# Notebook: a nanobody on a Flavobacterium immunity protein

The target is immunity protein 42 of a polymorphic toxin system, from Flavobacterium; the sequence used may be one domain of it. Immunity proteins of this kind protect a bacterium from a partner toxin. The binder is a nanobody, numbered sequentially along the chain shown.

Structures and outcomes here are all computed predictions; nothing has been measured.

Target sequence: MIIGNKETFAVELTIDENNPKMGYAKLWLQNIFLGTNEDLIYLNGYLIYLIDELLNSKKINLEVEKLTKIEIFNLLKSSLKKRSDYAIIGSTFTDDFEIYSYSKNDDLFVLWKLNGHNDIIFSDLEKYGNEIQFACISQKEVEQIKEKTLEIIKLSI

Starting nanobody: QVQLVETGGGLVQAGGSLRLSCATSGFITNIVLMGWYRQAPGKERELVASIFSTGRINYADSVKGRFTISRDNAKNTISLEMNSLKPDDTAVYYCNIMRNPSDDEFNWGQGTQVTVSS

The predicted pose of the binder on its target:
């Protein structure tokens, strides 16, 4: 099922009938999907955690209108620490992706790319491009879709 | 690759108005932001106004209250209404779009000349 609008922000969700705490999911950000729905996951621990990582994106006062998405991606990737403060960890269903996000003025900016082509085992990723993807989505919409997703997960238990 | 054509420039007296339009080649999806930029002789190109996919609009301080950016969602085009024009607004005006799946740097068109006489 699709929760939300793929053109802005949506969750694609299938709840496992034998174990309703588990299922398959991926996100849709401006018509591009993130993650694979071919990996069985704990929905609350994996899917909702990813959405919360996006909602808790570090604030940055970056003037993106003057930068290319390659420049933005490289800026967010750079860090004096072992891991960038803008890195999105995700879980097993997003392990094939390198993901960064930041917030500005109640908007979430998400940049990601598919890493590595040699060991992709999921069929929905076989034709996925390796270019940097970039989306700008409303924090309010992500919060609303998270709430709807949690309600659906609760009703299935 | 999207091609962009700016129109609507011209010569106008101070205090006058112009409306710029941005025509695009074909239908455009997955737009992150759209913007108007300008470059005066001997100066660097600067941002004038922008619209994000969320609908958030930003203006440069020098044009705020005088210029209005708008988007036609059906055609994914943008316009810039310029009111109370000043000689300092004299520049070549460009539109641009940041979208997926393009990785490219900004692909600038020829622009449209705006000249404001005192």
């Amino acid at each position: 099922m699709i929760i939300g609008n793929k053109e802005t922000f949506a969750v694609e969700l299938t709840i496992d009938e034998n174990n309703p705490k588990m299922g398959y999911a991926k996100l849709w950000l401006q018509n591009i999907f993130l993650g694979t729905n071919e990996d069985l996951i704990y929905l609350n621990g994996y899917l909702i955690y990813l959405i919360d990582e996006l909602l808790n994106s570090k604030k940055i006062n970056l003037e993106v209108e003057k930068l290319t998405k390659i420049e933005i991606f490289n800026l967010l990737k750079s860090s004096l620490k072992k891991r960038s403060d803008y890195a999105i960890i995700g879980s097993t269903f997003t392990d094939d992706f390198e993901i960064y996000s930041y917030s500005k003025n109640d908007d979430l900016f998400v940049l990601w790319k598919l890493n590595g082509h040699n060991d992709i085992i999921f069929s929905d990723l076989e034709k996925y491009g390796n270019e940097i993807q970039f989306a700008c989505i409303s924090q309010k919409e992500v919060e609303q879709i998270k709430e709807k997703t949690l309600e659906i997960i609760k009703l299935s238990i | 690759q999207v091609q962009l054509v700016e129109t609507g420039g011209g010569l106008v007296q101070a205090g006058g108005s112009l409306r710029l339009s941005c025509a695009t080649s074909g239908f455009i999806t997955n737009i992150v932001l759209m913007g108007w930029y300008r470059q005066a002789p001997g100066k660097e190109r600067e941002l004038v106004a922008s619209i994000f996919s969320t609908g958030r609009i930003n203006y440069a301080d020098s044009v705020k209250g005088r210029f209005t950016i708008s988007r036609d969602n059906a055609k994914n085009t943008i316009s810039l209404e310029m009111n109370s024009l000043k000689p300092d607004d004299t520049a070549v005006y460009y539109c641009n779009i940041m979208r997926n799946p393009s990785d490219d740097e900004f692909n600038w068109g020829q622009g449209t000349q705006v000249t404001v006489s005192s």

The site has two faces. One is helical, running from V64 to K69, with acidic E65 and basic K66 and K69. The other is a strand surface where F109, F134 and C136 offer hydrophobic contact, bordered by N105 and D107. In the starting model, CDR1 and CDR2 cover E65 and the strands, while CDR3 reaches F134 and K69. Each step below swaps residues in the working design, the best predicted binder so far.

## CDR1 and CDR2 over E65 and the strands

Step 1 is F52V + R56E, both in CDR2. F52 packs against target V64, E65, F109 and C136. R56 forms a salt bridge with target D107 and hydrogen-bonds to the backbone of N105. The predicted effect is strongly negative, and the working design stays as it is. The variant's pose is too uncertain to read new contacts. A likely reason is charge: E56 would put an acid where a base had paired with acidic D107. The smaller V52 may add to the loss.

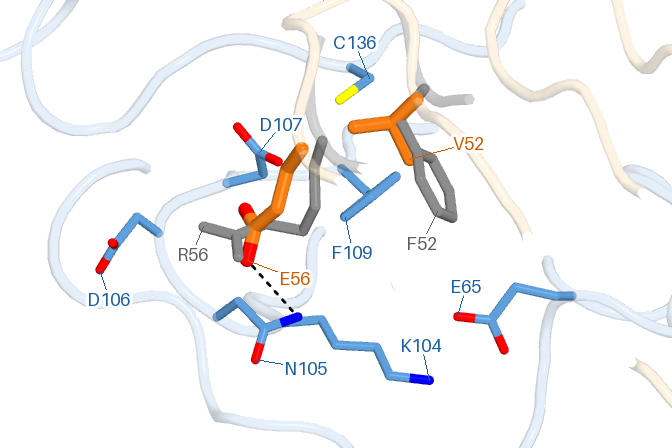
Close-up of F52V and R56E, with target residues E65, K104, N105, D106, D107, F109 and C136. Each close-up shows one of several predicted models, with close polar atoms joined by dashes; only those that persist from model to model count as bonds in the text.

Step 2 is L33A + F106N. L33, in CDR1, packs on target E65; F106, in CDR3, packs on K66 and L67. The pair comes out far behind in the prediction and is dropped. Again the model gives no dependable contacts. Alanine is much smaller than leucine, so lost packing at position 33 may contribute, but the pair cannot show which swap does the harm.

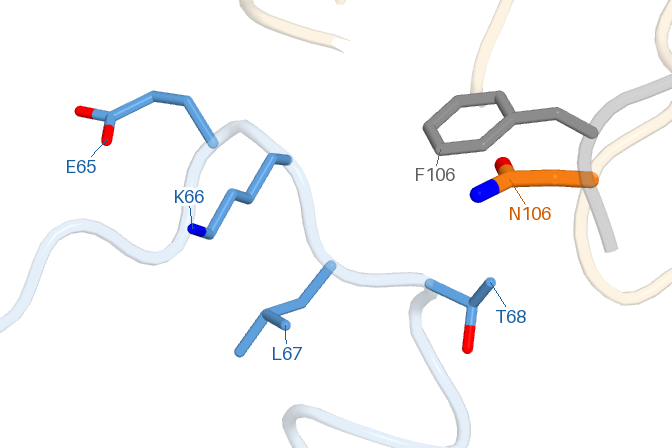
Close-up of F106N, with target residues E65, K66, L67 and T68.

Step 3 is L33M + N58Y. L33 still packs on E65, and N58, in CDR2, hydrogen-bonds to the same target residue. This variant is a poorer predicted binder, so neither swap is kept. Its contacts cannot be read with confidence. Tyrosine is far bulkier than asparagine and may fit poorly at position 58, though M33 could share the blame.

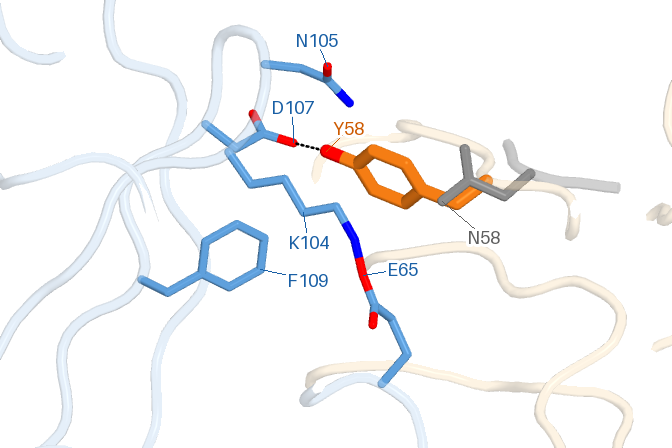
Close-up of N58Y, with target residues E65, K104, N105, D107 and F109.

## The CDR1 tip, CDR3 and the K69 side

Step 4 is I31A + P101G. Both old residues use their backbones: I31 hydrogen-bonds to target Q30, and P101 to K69. The pair comes out ahead in the prediction and becomes the working design. A31 and G101 keep those same backbone bonds, which suggests that neither original side chain is essential. Elsewhere V32 gains packing on A135, while N100, S102 and F106 each give up a contact. That balance does not explain the gain.

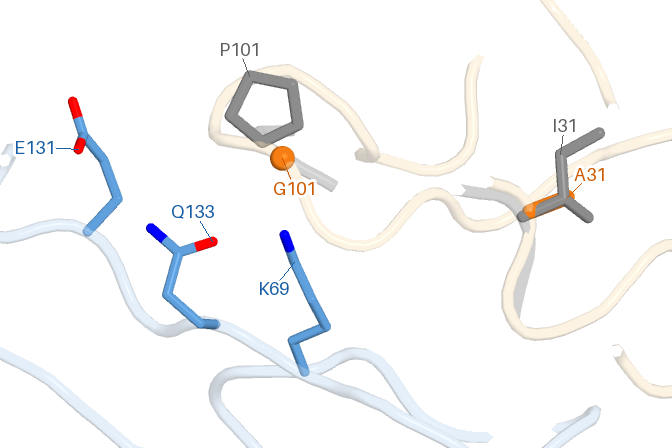
Close-up of P101G and I31A, with target residues K69, E131 and Q133.

Step 5 is M98Y + F106M, both in CDR3. In the working design M98 packs on target K69 and F134, while F106 has only marginal contact with E65 and L67. The predicted effect is strongly negative, and both swaps are discarded. Y98 adds T68 to its packing and hydrogen-bonds to the backbone of K69, but M106 holds nothing steadily. V32 loses A135, Y37 loses its bond to the E65 backbone, and F52 no longer packs on E65. Bulkier, more polar tyrosine may disturb the neighboring fit despite its own new contacts.

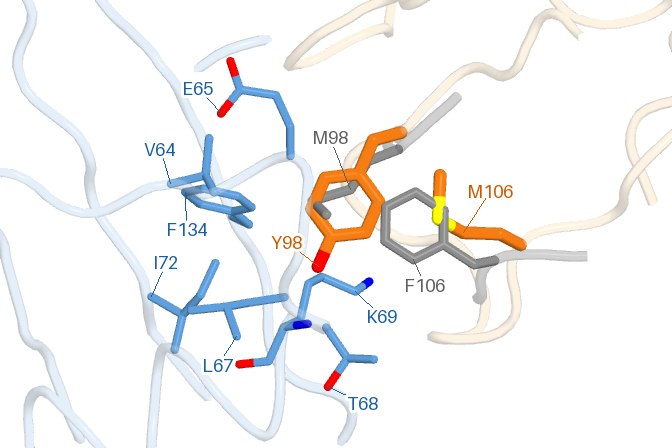
Close-up of M98Y and F106M, with target residues V64, E65, L67, T68, K69, I72 and F134.

Step 6 is L33I + S102G. L33 packs on target V64 and E65; S102 sits at the edge of E131 with little contact. The result is a better predicted binder, and both swaps carry forward. I33 now packs on E65, F109 and F134, and G102 makes a backbone hydrogen bond to K69. V32 also reaches F109 and C136, although S50 loses its bond to E65. Wider hydrophobic contact with the strands is a plausible reason, but the two swaps are not separated.

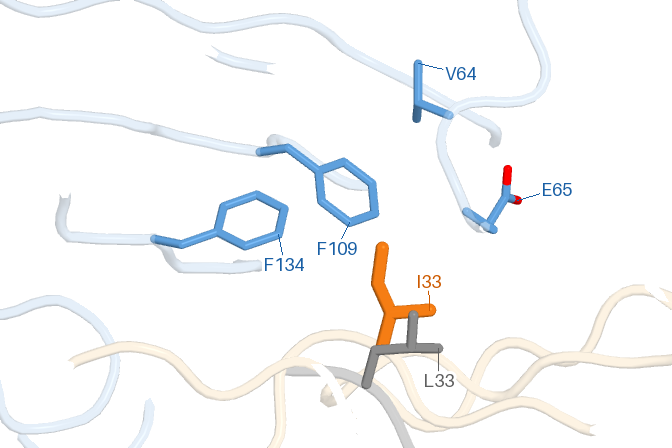
Close-up of L33I, with target residues V64, E65, F109 and F134.

Step 7 puts M98Y + F106M into this new working design. M98 now packs on target T68, K69, I72 and F134, and F106 on K66. The pair again falls far behind in the prediction, and the working design is unchanged. Y98 shifts toward E65 and L67, bonding to their backbones and keeping F134, but leaves I72. M106 makes only slight contact. N100 loses its backbone pairing with F134, and V32 loses F109. As before, the polar, aromatic side chain seems a poor replacement for flexible methionine.

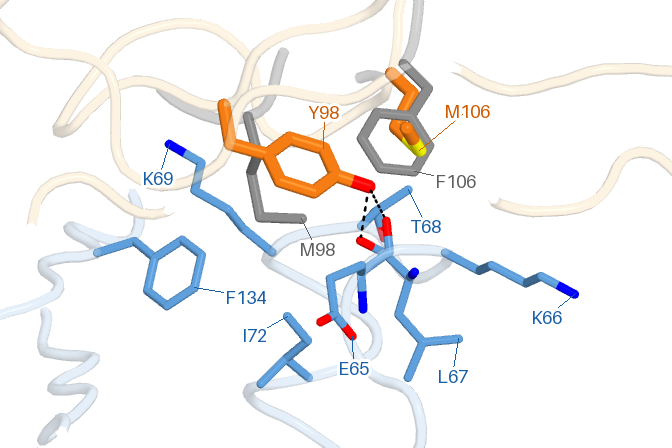
Close-up of M98Y and F106M, with target residues E65, K66, L67, T68, K69, I72 and F134.

Step 8 is I57T + M98Y. I57, in CDR2, has no lasting target contact; M98 has the packing just described. This variant is a much poorer predicted binder and is set aside. T57 remains uninvolved. Y98 bonds to the backbones of L67 and K69 and still packs on T68, K69 and F134, but not I72. S50 regains E65, while I33 loses F109 and F134. The lost hydrophobic contact may outweigh the added polar bonds.

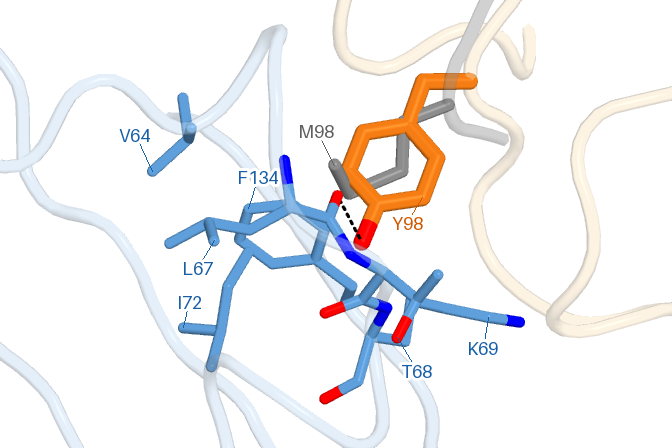
Close-up of M98Y, with target residues V64, L67, T68, K69, I72 and F134.

## Position 33 and the CDR3 anchors

Step 9 is I33L + F106N. I33 packs on target E65, F109 and F134, and F106 on K66. The prediction puts this pair level with the working design, which is therefore retained. L33 returns to V64 and E65, while N106 touches nothing steadily. S50 and N58 both bond to E65, but V32 and Y37 lose packing. The new polar contacts may offset the lost hydrophobic ones.

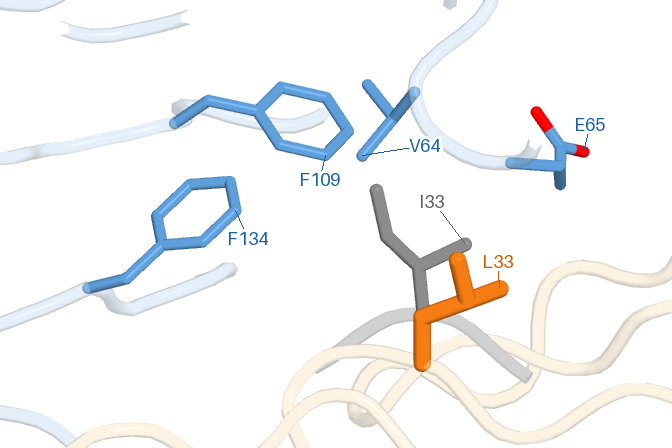
Close-up of I33L, with target residues V64, E65, F109 and F134.

Step 10 is N100E + D104S, in CDR3. N100 bonds to the backbone of target Q30, packs on I32 and pairs backbone to backbone with F134. D104 bonds to T68 and to the backbones of K69 and I70, packing on all three. The predicted effect is strongly negative, and neither swap survives. No reliable new contacts can be read. S104 is shorter and lacks the negative charge that suits a site near basic K69, a possible reason, though E100 may matter as much.

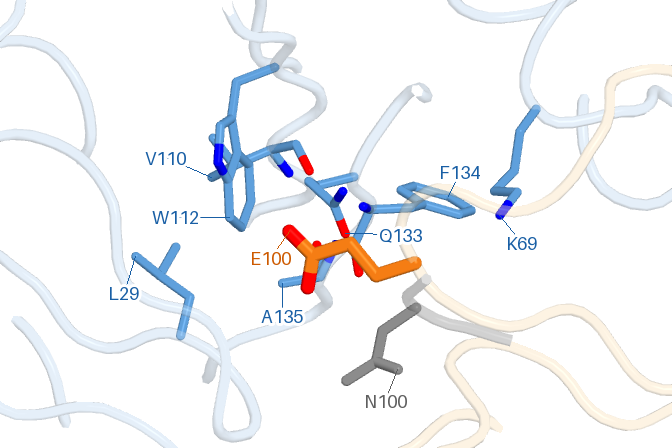
Close-up of N100E, laid onto the earlier design's pose, with target residues L29, K69, V110, W112, Q133, F134 and A135.

## CDR2 again, and the CDR3 rim

Step 11 is S50R + F52N. S50 makes only faint contact with target E65, while F52 packs on E65, D107, F109 and C136. The pair comes out far behind in the prediction, and the working design stands. R50 gains a salt bridge with E65 but lies close to K104, another positive charge. N52 bonds to D107 and still packs on F109 and C136. The smaller, polar N52 probably covers the hydrophobic patch less well, and the R50–K104 repulsion may also cost something.

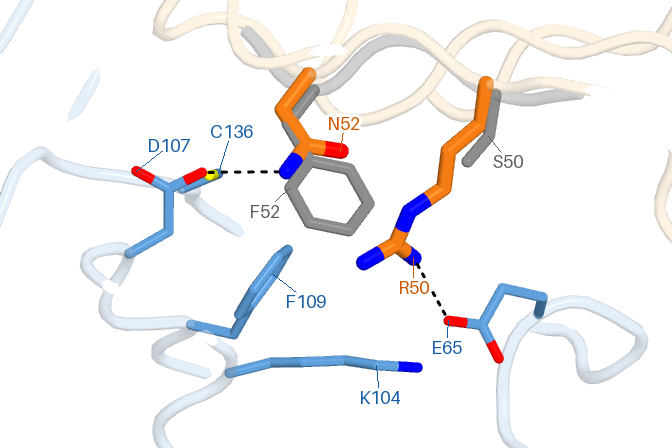
Close-up of F52N and S50R, with target residues E65, K104, D107, F109 and C136.

Step 12 is G102M + F106Y. G102 gives a backbone hydrogen bond to target K69, and F106 packs on K66. Together they make a poorer predicted binder, so both revert. Y106 bonds to the E65 backbone and packs on K66, L67 and T68, yet M102 loses the K69 bond and barely meets E131. The larger side chain at 102 may be what disfavors that bond.

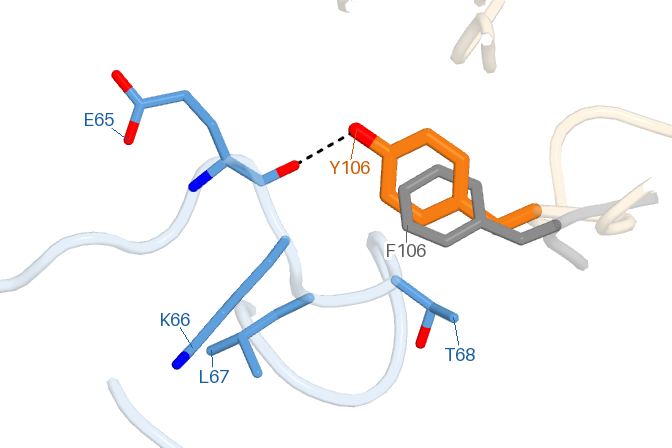
Close-up of F106Y, with target residues E65, K66, L67 and T68.

Step 13 is S53Q + T54H, in CDR2. S53 bonds to target Q30 and to the backbone of C136; T54 bonds to D107 and packs on D107, C136, I137 and S138. The predicted effect is strongly negative, and the swaps are not kept. Q53 packs on Q30 but loses both hydrogen bonds. H54 keeps the D107 bond and most of its packing, without S138. Both new side chains are larger, which may upset a close fit.

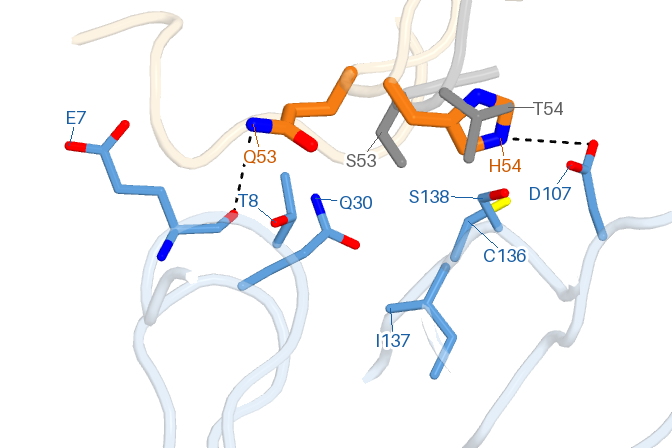
Close-up of T54H and S53Q, with target residues E7, T8, Q30, D107, C136, I137 and S138.

Step 14 is R99W + F106S, in CDR3. R99 only grazes target K69 and F134, and F106 packs on K66. This variant comes out ahead in the prediction and becomes the working design. W99 grazes the same two residues, and S106 has just a slight touch on T68. M98 gains E65 and loses K69. These contacts do not account for the improvement, nor show which swap brings it.

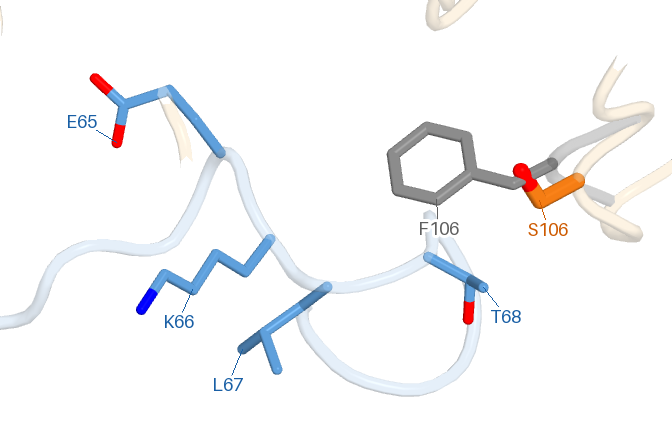
Close-up of F106S, with target residues E65, K66, L67 and T68.

Step 15 is N58S + G101L. N58 hydrogen-bonds to target N105, and G101 makes its backbone bond to K69. The pair is a far poorer predicted binder, and the working design remains. Its contacts are too uncertain to interpret. Leucine is larger than glycine, and its bulk may be unwelcome beside K69; the shorter S58 may also weaken the polar contact.

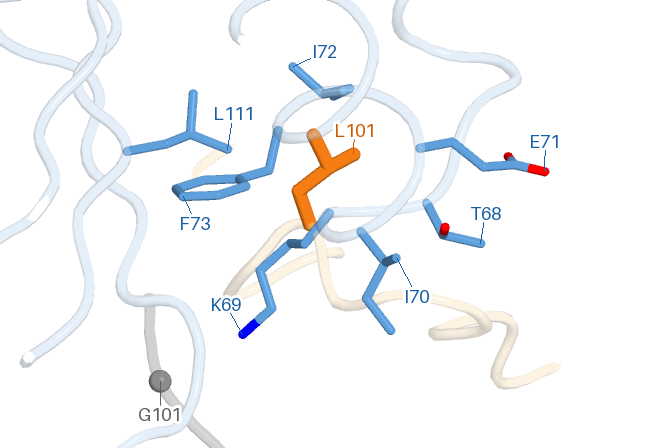
Close-up of G101L, laid onto the earlier design's pose, with target residues T68, K69, I70, E71, I72, F73 and L111.

The best predicted binder overall is the design from step 14. It combines I31A, L33I, R99W, P101G, S102G and F106S, and is predicted to bind far better than the start.

Final nanobody: QVQLVETGGGLVQAGGSLRLSCATSGFITNAVIMGWYRQAPGKERELVASIFSTGRINYADSVKGRFTISRDNAKNTISLEMNSLKPDDTAVYYCNIMWNGGDDESNWGQGTQVTVSS

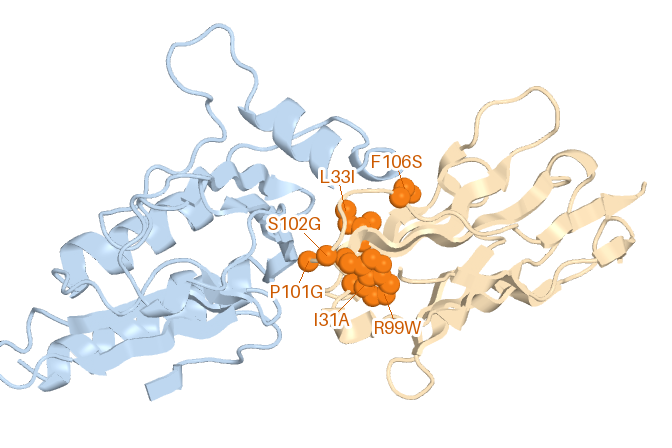
The whole final complex, with the target in pale blue, the binder in pale orange and the side chains that differ from the start as orange spheres.

## What this target wants from a binder

The predictions favor a hydrophobic core over the strands: V32, I33 and F52 together cover F109, F134 and C136. Position 33 seems to want a branched aliphatic side chain; leucine is tolerated in one pairing, while alanine and methionine appear only in losing pairs. At 52, both smaller replacements, V and N, appear in strongly losing pairs, so aromatic bulk looks worth keeping.

Around that core, the predictions favor small polar S53 and T54, basic R56 facing D107, and N58 near N105. In CDR3 they favor M98: tyrosine loses heavily in every pairing tried. N100 and acidic D104 also look worth keeping, though they were changed only together. Glycines at 101 and 102 suit the backbone bonds to K69, and larger L101 and M102 both sit in losing pairs.

Position 106 appears not to need an aromatic side chain, since serine is part of the final design. What to avoid is an acid facing D107, extra positive charge near K104, and bulk beside K69. Because the swaps came in pairs, each of these remains a lead, not an isolated effect.